Q: The target is dodecin from Alphaproteobacteria.

Target sequence: MAIMKSTQIMSDSSQSFEHAIANGVDRFGKTVKYVRSASVNHMSVTVKDGKVDKYRVNMQITFEVK

Starting minibinder sequence: SVEELVSRAVSLALELAKKLPGEEAIKYLSGEVITFRPLGDKIFARISGIYDKNGNEIFIDKIGKSREEALEKAIKRAEEMIAEQ

Modelled complex:
């Protein structure tokens, strides 16, 4: 029987929301084994000097605990 | 692309922030300016970071079937608000 845990993380990208998602999942998976899913809680952008600076994603990552 | 629409929305938000009447101290974008959030099977989009003369934050909130649709509606509203100034 598998026990699942989930946690909230935030990831940034200067390129796109999709890149922020991919990077966040990849980086989290380097420290936590058995990542199973990620769902987006919200997305936002930050601004610097009147232009988009970062694409930001808040996501809920679910992983299996053994 | 949604990123192109986001860039347009940021430009409009900045223009609106500069045109709204009020004290000089609250005319620049700050913090998170564009937000997307799931709302059931739809997407909520918000343009924020704009303040009125009393220091109250102004939000442009729209709902659409996608990030693009929701933000396009918000862009249209921002354009209308700018034209009203």
């Amino acid at each position: 029987m598998a026990i699942m845990k989930s946690t909230q993380i935030m990831s940034d990208s200067s390129q796109s929301f999709e890149h922020a998602i991919a990077n966040g999942v990849d980086r989290f998976g380097k420290t936590v084994k058995y990542v199973r899913s990620a769902s987006v809680n919200h997305m936002s952008v930050t601004v610097k000097d009147g232009k988009v600076d970062k694409y930001r994603v808040n996501m809920q990552i679910t992983f299996e605990v053994k | 692309s949604v990123e192109e629409l986001v860039s347009r929305a940021v430009s409009l938000a900045l223009e609106l922030a500069k045109k709204l009447p009020g004290e000089e101290a609250i005319k620049y974008l700050s913090g998170e300016v564009i937000t997307f959030r799931p709302l059931g099977d739809k997407i909520f989009a918000r343009i924020s970071g704009i303040y009125d003369k009393n220091g109250n934050e102004i939000f442009i909130d729209k709902i659409g079937k996608s990030r693009e649709e929701a933000l396009e509606k918000a862009i249209k509203r921002a354009e209308e608000m700018i034209a009203e100034q």

A: All structures and binding outcomes discussed here are computed predictions, not measurements.

Q: If you try E3K/F36I in the binder, what outcome do you anticipate?

A: A predicted decline, so the starting design remains the reference. Its E3 rests against target S16 and Y55 and hydrogen-bonds to the backbone of target F17. Its F36, on the first strand, nestles against target F17 and M43. The candidate cannot be placed reliably, and either mutation could be responsible.

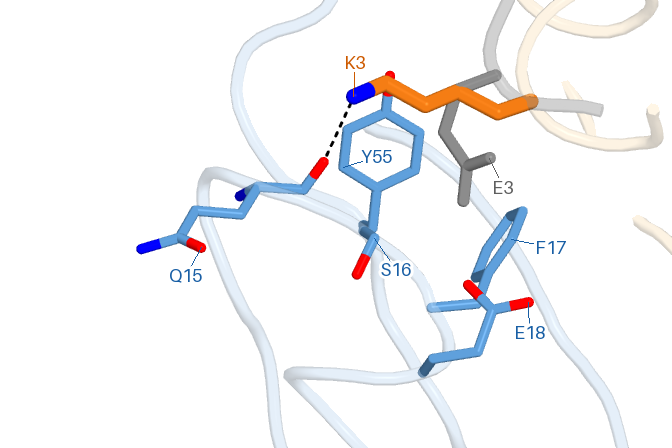
E3K near target S16, F17, E18 and Y55, with the old side chain gray, the new one orange and target residues blue. Dashes in these pictures mark polar contacts in a single prediction; the description keeps to bonds found in a majority of the models.

Q: Is L29Q/R37G predicted to be the better binder?

A: No, it is predicted to be far worse. In the reference, loop residue L29 grazes target V47, and strand residue R37 lies against target H42. The candidate has no dependable bound arrangement. Glycine removes a side chain and may loosen the strand, but its effect cannot be separated from that of L29Q.

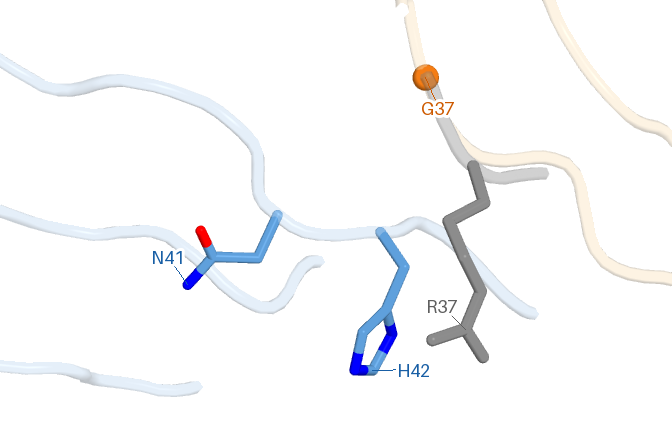
R37G laid onto the earlier design's pose, beside target N41 and H42.

Q: How does R37H affect the favourability of binding?

A: It is essentially unaffected in the prediction, and the reference stays. Histidine keeps the contact with target H42, while binder T35 settles against target S44. Arginine itself therefore seems unnecessary here.

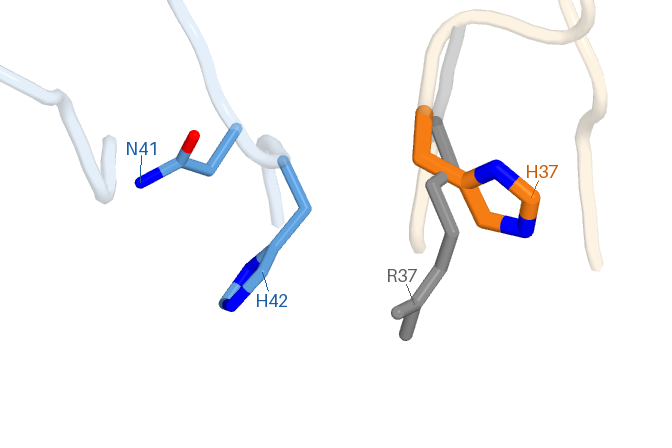
R37H beside target N41 and H42.

Q: Does P38I leave binding unchanged?

A: Yes, predicted binding is about the same, so proline stays. Both residues only brush target V40 and N41, which may explain why this strand position gains nothing from a larger hydrophobic side chain.

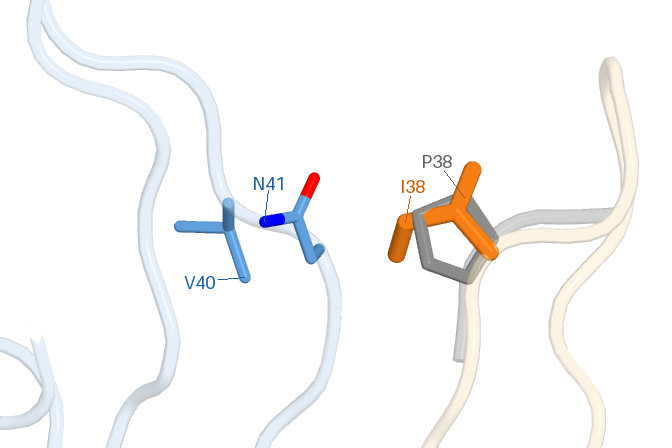
P38I near target V40 and N41.

Q: What would you expect from T35S?

A: Essentially no change in modelled binding. On the binder's strand, threonine lightly touches target M43 and S44. Serine keeps the hydroxyl, sheds a methyl group and fits more closely against S44, but the mutation is not adopted.

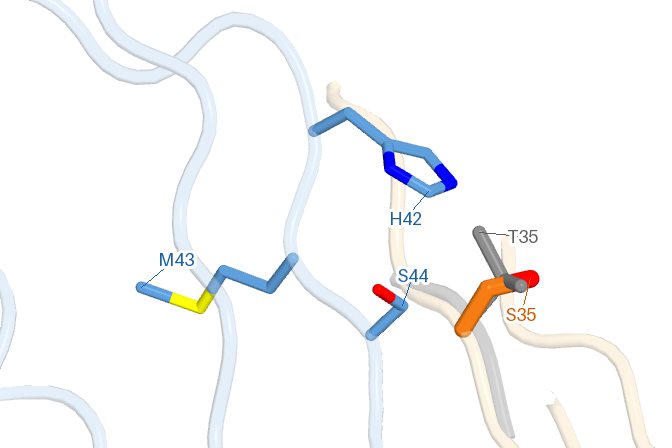
T35S beside target H42, M43 and S44.

Q: Is S7D/E69D predicted to bind better?

A: Yes, and this candidate becomes the reference. Binder position 7, in the first helix, skims target V52, and as aspartate also skims target Y55. Position 69, in the third helix, has no lasting target contact with either side chain. Such marginal contacts do not explain the gain or assign it to either mutation.

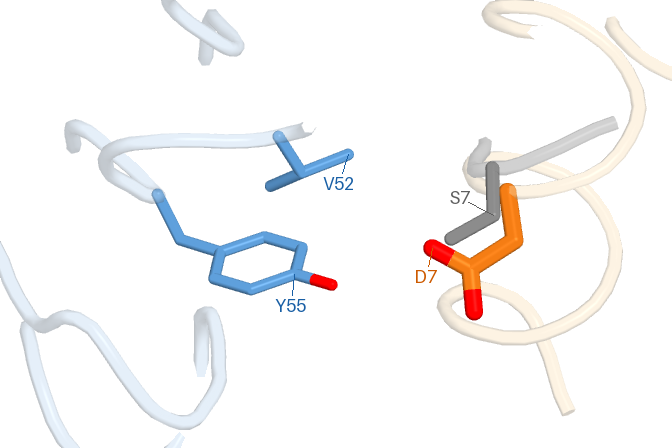
S7D near target V52 and Y55.

Q: What does L29F do to the favourability of binding?

A: It goes down in the prediction, so leucine stays. Binder L29 only grazes target V47 and G50, whereas phenylalanine presses against V47. Closer contact is not automatically helpful, and the bulky ring may be awkward for this loop.

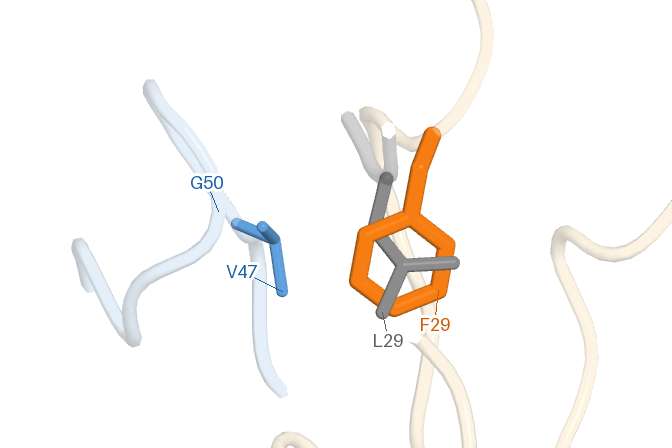
L29F near target V47 and G50.

Q: Is binding unchanged by F36R?

A: No, predicted binding falls sharply, and the candidate's placement becomes uncertain. Binder F36 lies against target F17 and M43 and shares a backbone hydrogen bond with M43. Charged arginine is probably a poor match for that nonpolar patch.

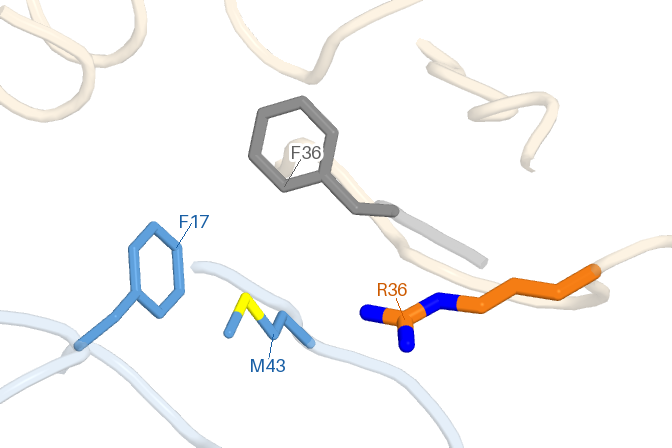
F36R laid onto the earlier design's pose, beside target F17 and M43.

Q: What outcome do you anticipate for V33T/R67N?

A: A decline in computed binding, so neither is kept. Threonine preserves binder V33's backbone hydrogen bond to target V45 and its contact with target V47. In the third helix, asparagine loses R67's salt bridge to target E18 and most of its contact with target M43. Binder V10 also loses its contact with target V52, while binder E3 is no longer close to the like-charged E18. The lost salt bridge is a plausible cause, though neither mutation is tested alone.

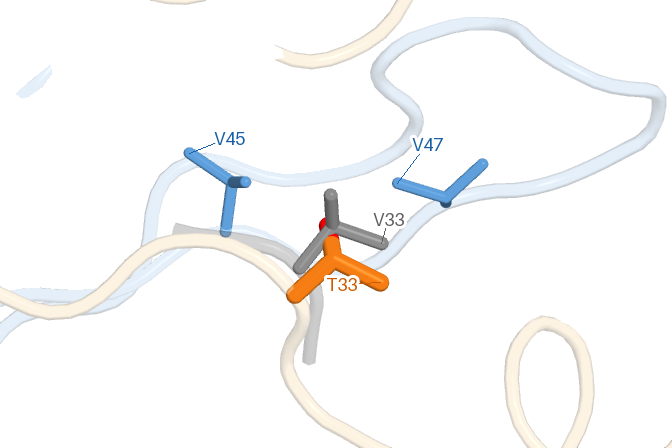
V33T beside target V45 and V47.

Q: Is F36L predicted to make a better binder?

A: No, a far worse one, with no trustworthy placement on the target. Leucine is hydrophobic too, so this suggests that target F17 and M43 need the size or flat aromatic shape of phenylalanine.

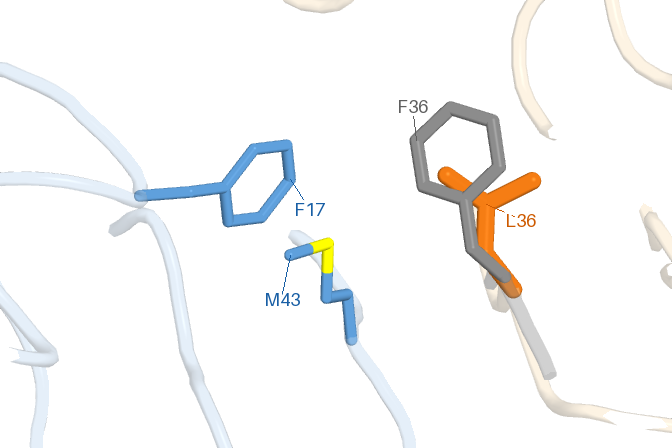
F36L beside target F17 and M43.

Q: How is the favourability of binding affected by Y28K?

A: It is predicted to rise, making this the new reference. Neither tyrosine nor lysine at this position in the binder's second helix touches the target consistently, so the contacts offer no explanation.

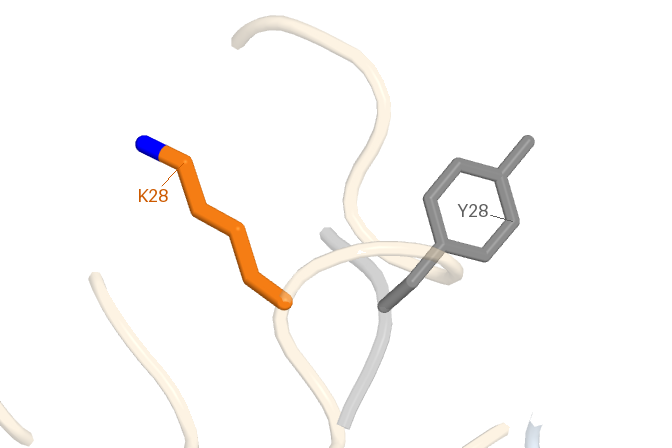
Y28K, with no target residue close enough to draw.

Q: Does G49H leave binding as it is?

A: No, modelled binding goes up, and the mutation is carried forward. This binder loop position has no persistent target contact before or after. Replacing glycine might restrict the loop's flexibility, but that is conjecture.

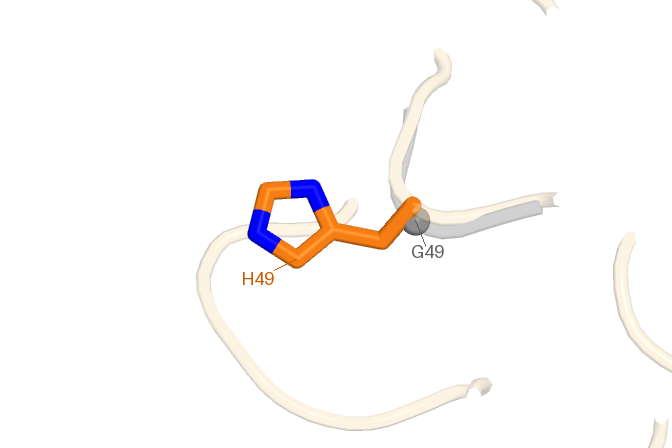
G49H, with no target residue near enough to show.

Q: What would you expect from P21M/E24D?

A: An improvement in predicted binding, and both join the reference. These positions, in the binder's first and second helices, do not engage the target steadily in either design. However, binder I26 gains a contact with target D49, so the pair may act indirectly by adjusting the helices.

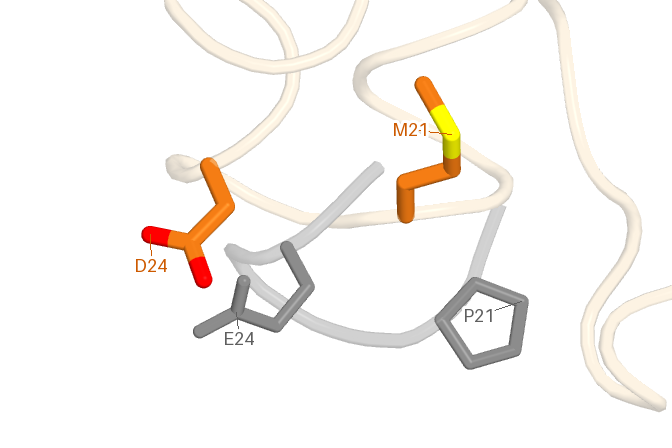
P21M/E24D with the old binder laid onto the new pose and no target residue close enough to draw.

Q: Is D7S/S30A predicted to be the better binder?

A: No, it is predicted to be comparable, and the reference stands. Restoring serine at binder position 7 removes the faint contact with target Y55 but keeps the one with V52. Binder loop position 30 brushes target V47 either way. D7 thus looks dispensable here, unless S30A compensates for its loss.

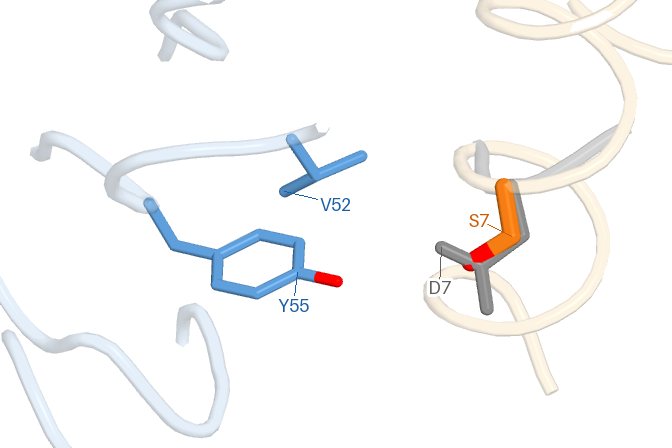
D7S near target V52 and Y55.

Q: How does V33R affect the favourability of binding?

A: It drops steeply in the prediction, so valine stays. Arginine retains the backbone bond to target V45 and the contact with target V47, but binder V6 loses its contact with target Y55. A long, charged side chain beside these valines may disturb the neighbouring fit.

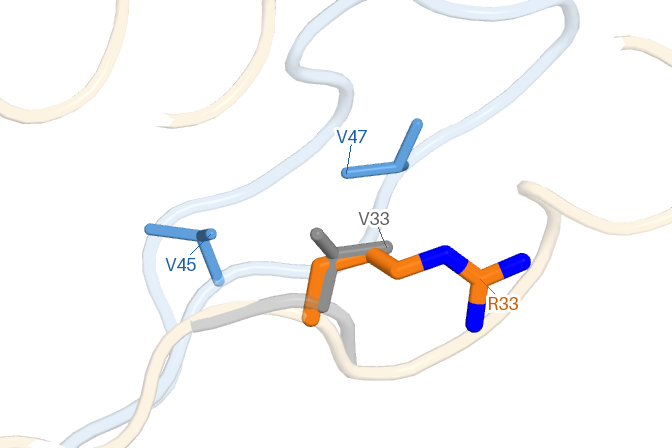
V33R beside target V45 and V47.

Q: Does V10I/R37N leave binding unchanged?

A: No, computed binding is much weaker, and neither is kept. In the binder's first helix, isoleucine meets target V47 and V52 just as valine does. Asparagine only grazes target H42, which both arginine and histidine contact fully. That loss could matter, as could crowding from the larger isoleucine.

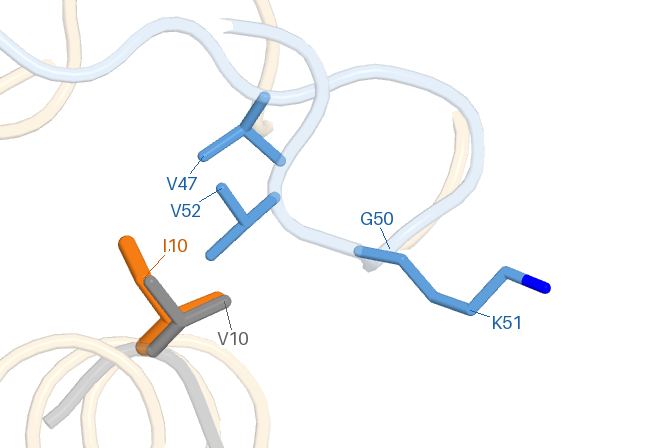
V10I near target V47, G50, K51 and V52.

Q: Which design comes out best overall?

A: The one carrying S7D/P21M/E24D/Y28K/G49H/E69D. It is predicted to bind far better than the start, with a confidently modelled interface.

Final sequence: SVEELVDRAVSLALELAKKLMGEDAIKKLSGEVITFRPLGDKIFARISHIYDKNGNEIFIDKIGKSREDALEKAIKRAEEMIAEQ

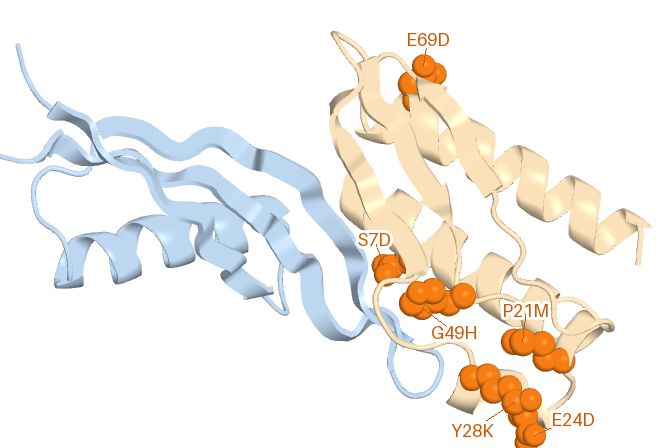
The final complex, with the target pale blue, the binder pale orange and side chains that differ from the start as orange spheres.

Q: What does this target want from a binder?

A: The predictions favour pairing with the target's strand, through backbone hydrogen bonds from binder G31, V33, I34 and F36 to target V47, V45 and M43. The clearest side-chain preferences are phenylalanine at binder position 36, against target F17 and M43, and compact, nonpolar valine over arginine at 33. Either arginine or histidine at 37 suits target H42.

Around this strand, the best model has hydrophobic binder V2, V6 and V10 covering target F17, V45, V47, V52 and Y55. Binder E3 bonds to the target's F17 backbone, while binder E32 and R67 form salt bridges with target R56 and E18, respectively. None of these is tested alone.

The predictions disfavour arginine at binder position 33 or 36, leucine at 36 and phenylalanine at 29. Less certainly, they argue against glycine or asparagine at 37 and against losing R67. They favour preserving the central contacts and varying the surrounding positions, where all the retained mutations lie.